Client: The target is a type II toxin-antitoxin system PemK/MazF family toxin from Actinomycetota.

Target sequence: MNRGDVYSIILPQNAGHEISGKRFAVILQSDAFLPRSVVIIAPTSQSARPIVLRPQIEIGGDITRVVLDQVRAVSIDRLKDHIGTIEVHEQWAIDDAIRALFGLN

Starting minibinder: MFEELLNMNNKEDAEELLMIFAWAYEKFGRESFPESRRSIIEEYMKLAKEGKLSDKKAMELAKKLAKEYKKVINS

Predicted structure:
Amino acid sequence: MNRGDVYSIILPQNAGHEISGKRFAVILQSDAFLPRSVVIIAPTSQSARPIVLRPQIEIGGDITRVVLDQVRAVSIDRLKDHIGTIEVHEQWAIDDAIRALFGLN
Amino acid sequence: MFEELLNMNNKEDAEELLMIFAWAYEKFGRESFPESRRSIIEEYMKLAKEGKLSDKKAMELAKKLAKEYKKVINS
Repeated sequence: MNRGDVYSIILPQNAGHEISGKRFAVILQSDAFLPRSVVIIAPTSQSARPIVLRPQIEIGGDITRVVLDQVRAVSIDRLKDHIGTIEVHEQWAIDDAIRALFGLN
Repeated sequence: MFEELLNMNNKEDAEELLMIFAWAYEKFGRESFPESRRSIIEEYMKLAKEGKLSDKKAMELAKKLAKEYKKVINS
């Protein structure tokens, strides 16, 4: 699995979490420092409010948003089916939004 | 949401926050981060790589990191 891949996932329930149950997630990073059993992901939501931290992408012809303000480090076992891979311009928009999330230069 | 991790109630939240910041640190490079966060993230990464990261130290580093991050967001 690679950065920009989209998987179906099962997210844990949690208090205050707007997204739960079976959803899709974009892989943000799969290697480097982290243990190979852990992956950084952001869930997607079709009903997410359109803010700068929630860039738009297309999955299987459907428009959705990557909810970067809900970034998580999860066990790779939570990733189920490979759905597709985002396009380069979508990756650029996500990278810009990640910089904003972390308050980077 | 990310805000919930910043408030961390347990060591699992603390370690998740630290891992997410370490990922971003490697992705964007140290020069992209304010110096106040660099030392915290680098200490975490060193201790974790060496297998010397205690739960107490992880909580300490996560709290420091959250404090520095909130200064940027709440400026």

Consultant: All structures and outcomes here are computed predictions, with no experimental measurement behind them.

Client: Is the R37Y mutant, in binder helix 3, a poorer binder than the starting design?

Consultant: No, it is predicted to be equivalent. Tyrosine keeps arginine's hydrogen bond to the backbone of target F102, so the positive charge seems dispensable. R37 stays.

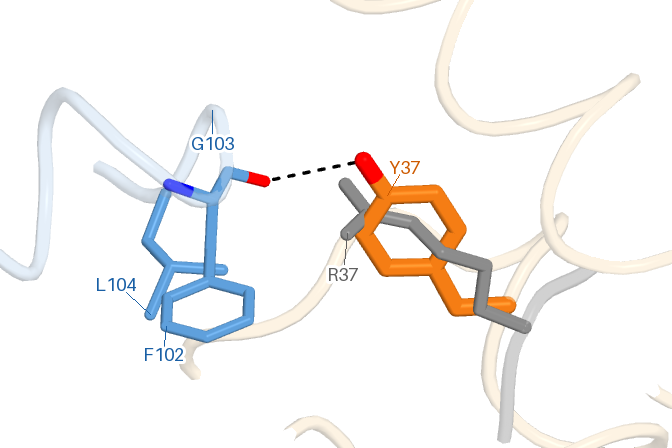
R37Y beside target F102, G103 and L104, with the old side chain gray, the new one orange and target residues blue. Throughout, dashed lines are the polar contacts of just the one model drawn; the description keeps to bonds found in a majority of the models.

Client: What's the likely effect of E26D/Y44L, in helices 2 and 3?

Consultant: Likely a loss in binding. Binder E26 rests against target A32 and F33, whereas the shorter aspartate loses that packing and sits near the like-charged target D31. Leucine also gives up the tyrosine's contact with target F33. Either replacement could be responsible, and neither is kept.

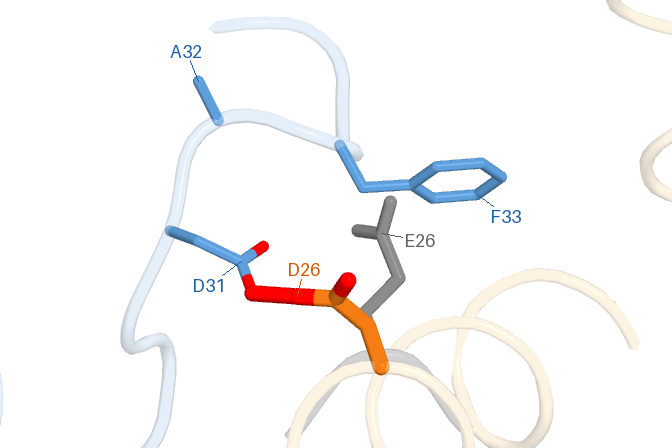
E26D with target D31, A32 and F33.

Client: Is K27E/F28Y, in helix 2, worth pursuing?

Consultant: Yes, it is predicted to bind better. Lysine pairs with target D95 but lies near the positive target R3; glutamate instead forms a salt bridge with R3 and hydrogen bonds to target S30. Tyrosine preserves phenylalanine's packing on target I98, R99 and L104 while adding hydrogen bonds to R3 and D95. Both replacements may contribute, and both carry forward.

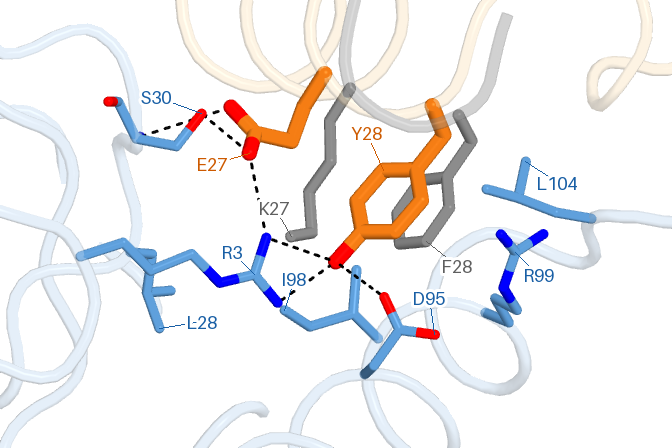
K27E/F28Y with target R3, S30, D95, I98, R99 and L104.

Client: Would Y69G, in helix 4, be preferred over the best design so far?

Consultant: No, its predicted binding is far weaker. Tyrosine lies against target L101 and F102 and hydrogen bonds to the L101 backbone. Glycine has no side chain to do either, and may also loosen the helix.

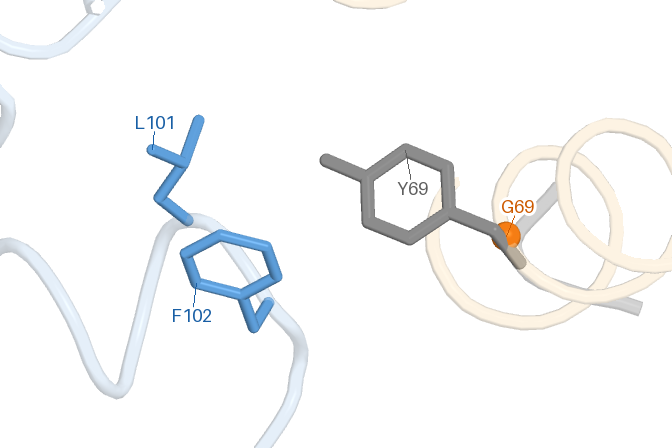
Y69G with target L101 and F102.

Client: Can I20R, in helix 2, be regarded as beneficial?

Consultant: No, it is predicted to be strongly detrimental. Arginine still touches target V71, R72 and F102, and adds a salt bridge to target E18 and a hydrogen bond to the V71 backbone. However, binder E16 loses its salt bridge to R72, and binder F2 loses contact with V71. A long, charged side chain probably disrupts a site suited to isoleucine.

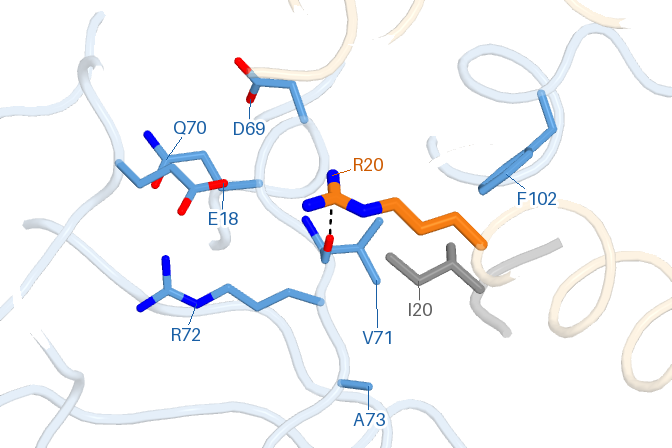
I20R with target E18, V71, R72 and F102.

Client: Does I20T make a poorer binder than the best design so far?

Consultant: Yes, a poorer one in the model. Threonine retains contact with target V71 and F102 but no longer reaches R72. Being smaller and more polar, it presumably fills this largely hydrophobic site less well.

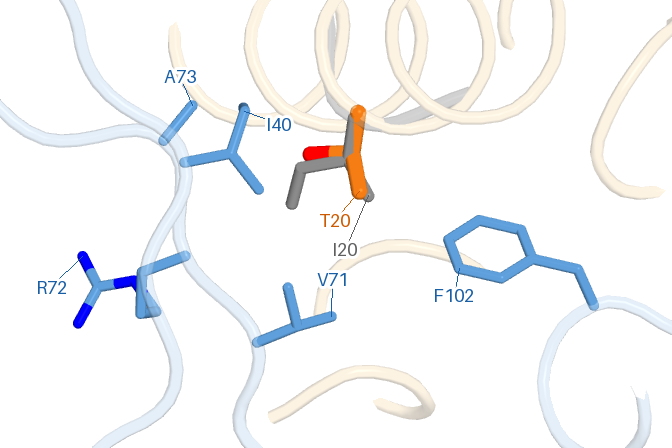
I20T with target V71, R72 and F102.

Client: What should I expect from A24V, also in helix 2?

Consultant: Likely no real change in binding. Valine keeps alanine's contact with target F102 and reaches target L104, while binder S32 loses its own L104 contact. The extra bulk seems tolerated without benefit, so alanine stays.

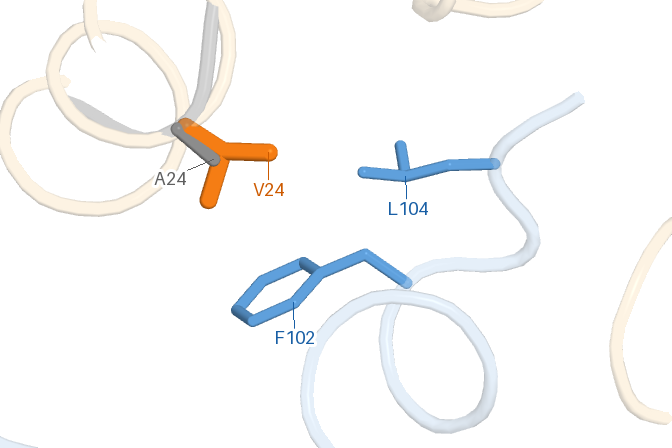
A24V with target F102 and L104.

Client: Is E16M/Y69G, in helices 2 and 4, worth pursuing?

Consultant: No, it is predicted to bind far worse. Methionine touches target R72 but loses glutamate's salt bridge to it and the hydrogen bond to the target A73 backbone. Glycine again removes the tyrosine's contacts. Since Y69G alone causes a large predicted loss, this says little about methionine.

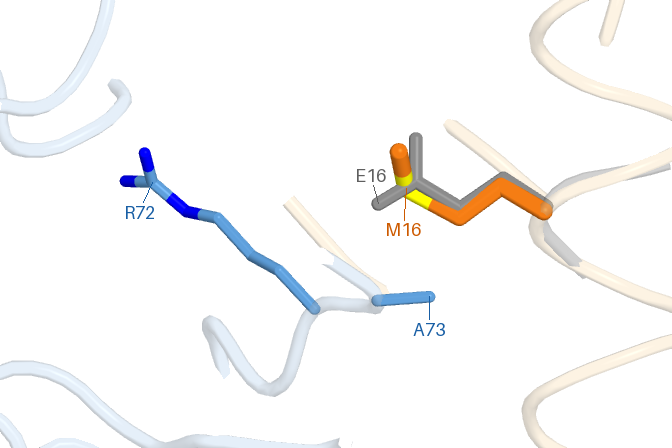
The E16M replacement with target R72 and A73.

Client: Would E16P be preferred for engaging the target?

Consultant: No, the best design so far is expected to bind better. Proline makes no lasting target contact, giving up both bonds to target R72 and A73. That probably explains the loss, though proline may also distort helix 2.

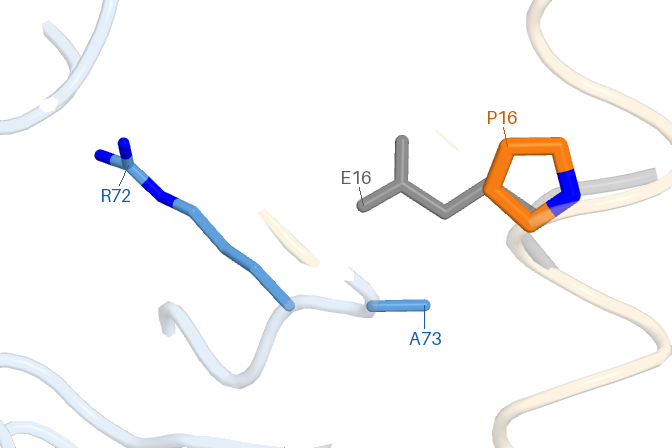
E16P with target R72 and A73.

Client: Can F21H/E27Q, both in helix 2, be considered beneficial?

Consultant: No, the pair is detrimental to predicted binding. Histidine still touches target F102, but is more polar than phenylalanine. Neutral glutamine merely rests against target R3, without the salt bridge or the hydrogen bonds to target S30. Those lost bonds are a plausible cause, but the two effects cannot be separated.

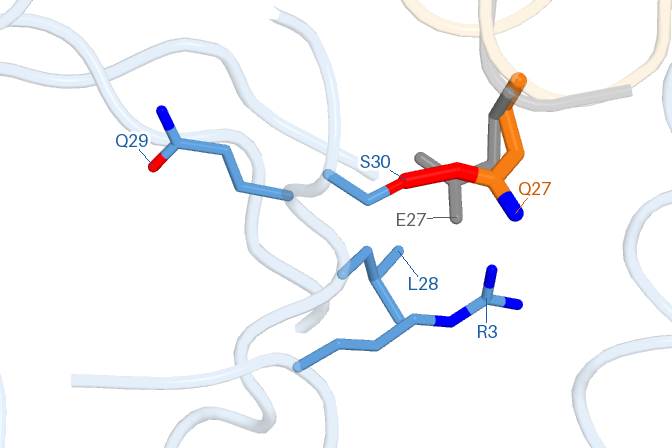
The E27Q replacement with target R3, L28, Q29 and S30.

Client: Is the V72E mutant, in helix 4, a poorer binder than the best design so far?

Consultant: No, it is predicted to be a better one, and V72E carries forward. Valine touches target G103, whereas glutamate has no persistent target contact, so the contacts do not explain the gain.

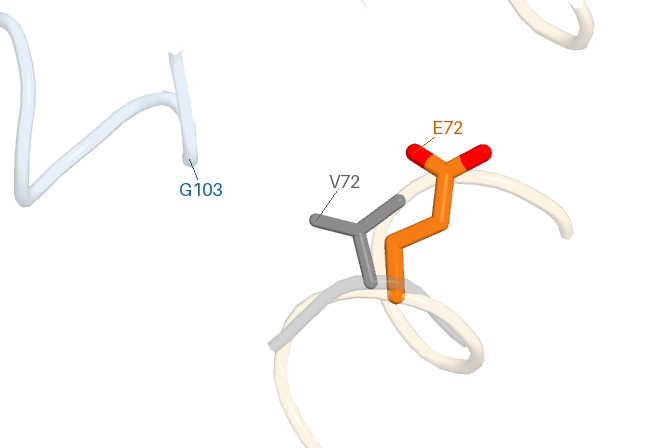
V72E with target G103.

Client: What's the likely effect of E16K/F21T, in helix 2?

Consultant: Likely a large loss in binding. Lysine reverses the charge that pairs with target R72 and loses the bond to target A73, while threonine loses the ring's packing on target F102. Binder Y69 also drops its hydrogen bond to target L101. The damage cannot be assigned to either replacement alone.

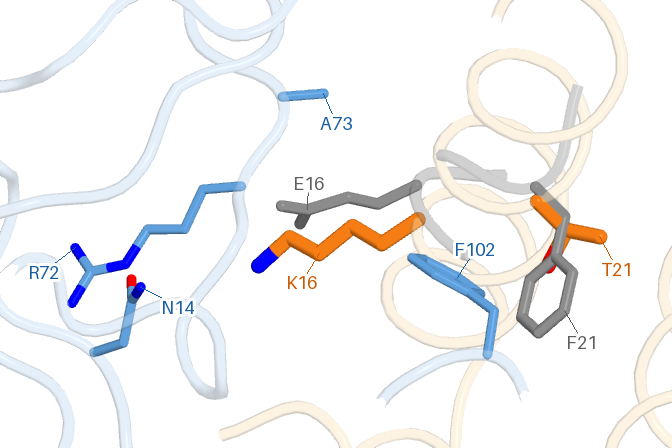
E16K/F21T with target R72, A73 and F102.

Client: Is M1S, at the binder's N-terminus, worth pursuing?

Consultant: Yes, it is expected to bind better, and it joins the best design so far. Methionine only grazes target D69 and Q70. With serine, the residue's backbone hydrogen bonds to target E18, perhaps because a small side chain lets the terminus settle there.

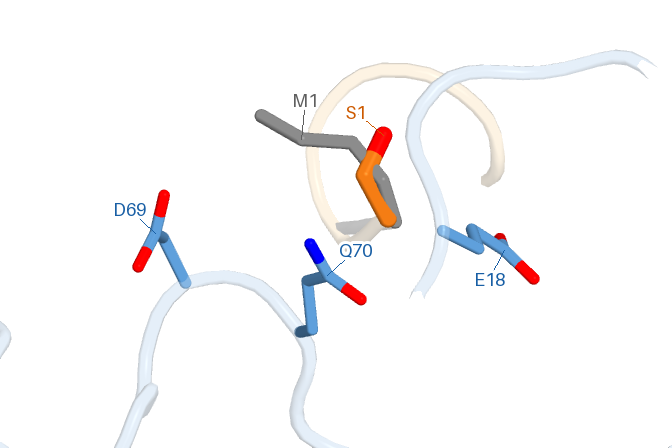
M1S with target E18, D69 and Q70.

Client: Would W23Y, in helix 2, be preferred over the best design so far?

Consultant: No, neither is predicted to bind better. Tyrosine keeps tryptophan's packing on target L28, Q29 and I40 but falls short of target I98 and F102. New contacts from binder Y44 and M45 to target F33 may compensate. Tryptophan stays.

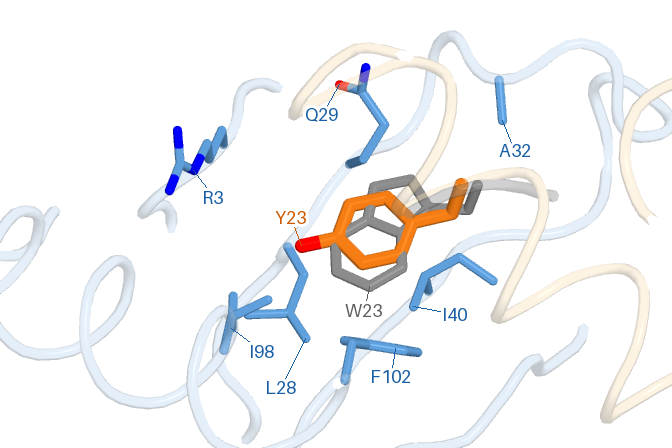
W23Y with target L28, Q29, I40, I98 and F102.

Client: Can R37K be regarded as beneficial?

Consultant: No, it is highly detrimental in the predictions. Lysine keeps the charge but loses the hydrogen bond to the target F102 backbone, and binder Y69 stops packing on F102. Since tyrosine keeps that bond and is tolerated, the bond appears to matter more than the charge.

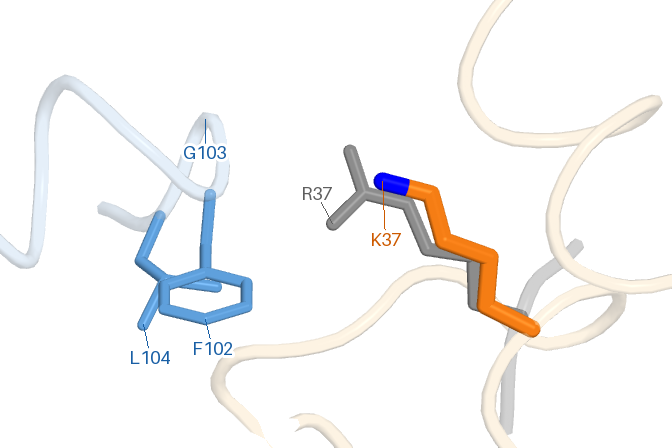
R37K with target F102, G103 and L104.

Client: Is F33Y/Y69R, in a binder loop and helix 4, a poorer binder than the best design so far?

Consultant: Yes, it is predicted to be poorer. Y33 still packs on target L104, and R69 keeps the contacts with target L101 and F102 while adding a hydrogen bond to the target A100 backbone. Binder E16 and S32 lose some packing, but the contacts offer no clear explanation or single culprit.

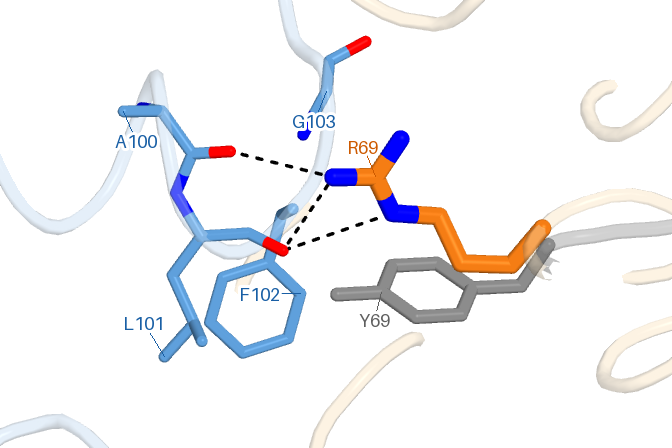
The Y69R replacement with target A100, L101, F102 and G103.

Client: What is E27D likely to do?

Consultant: Likely nothing appreciable to binding. Aspartate preserves the salt bridge to target R3 and the hydrogen bonds to target S30. It gains a hydrogen bond to the target D31 backbone but also approaches that residue's negative charge. Either acid seems to serve, and glutamate stays.

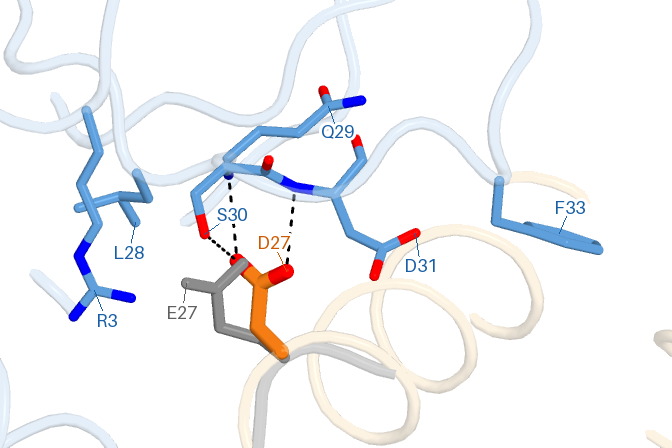
E27D with target R3, S30 and D31.

Client: Is E27R worth pursuing?

Consultant: No, it is predicted to bind worse. Like the original lysine, arginine pairs with target D95 while sitting near the positive target R3. The R3 salt bridge and the bonds to target S30 disappear, which suggests this position is better served by a negative charge.

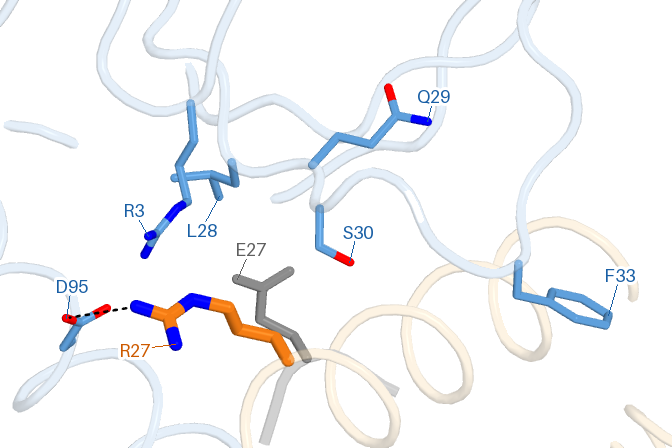
E27R with target R3, S30 and D95.

Client: Which design is best overall?

Consultant: The one carrying M1S/K27E/F28Y/V72E. It is predicted to bind far better than the starting design, with a confidently modelled interface.

Final sequence: SFEELLNMNNKEDAEELLMIFAWAYEEYGRESFPESRRSIIEEYMKLAKEGKLSDKKAMELAKKLAKEYKKEINS

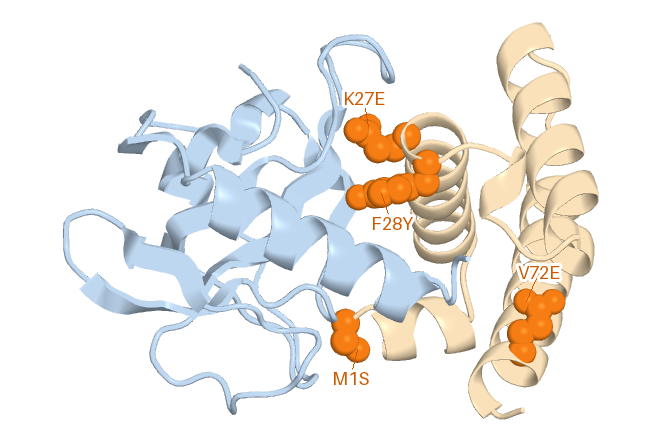
The final complex, with the target pale blue, the binder pale orange and the side chains that differ from the start as orange spheres.

Client: What does this target want from a binder?

Consultant: The predictions favor hydrophobic packing around target F102, supplied by binder F2, I20, F21, W23, A24 and Y69. Isoleucine suits position 20, while tyrosine is tolerated at 23 and valine at 24. Binder Y69 and R37 also hydrogen bond to the target backbone at L101 and F102, and tyrosine can stand in at 37.

Around that core, they favor acids facing the target's arginines: glutamate at binder position 16 for R72, and glutamate or aspartate at 27 for R3. Binder Y28, introduced together with E27, combines packing with hydrogen bonds to target R3 and D95. Serine is preferred to methionine at binder position 1, and glutamate to valine at 72, the latter for unclear reasons.

The binder replacements to avoid, according to the predictions, are glycine at 69, lysine at 37, arginine or threonine at 20, proline at 16 and a positive charge at 27.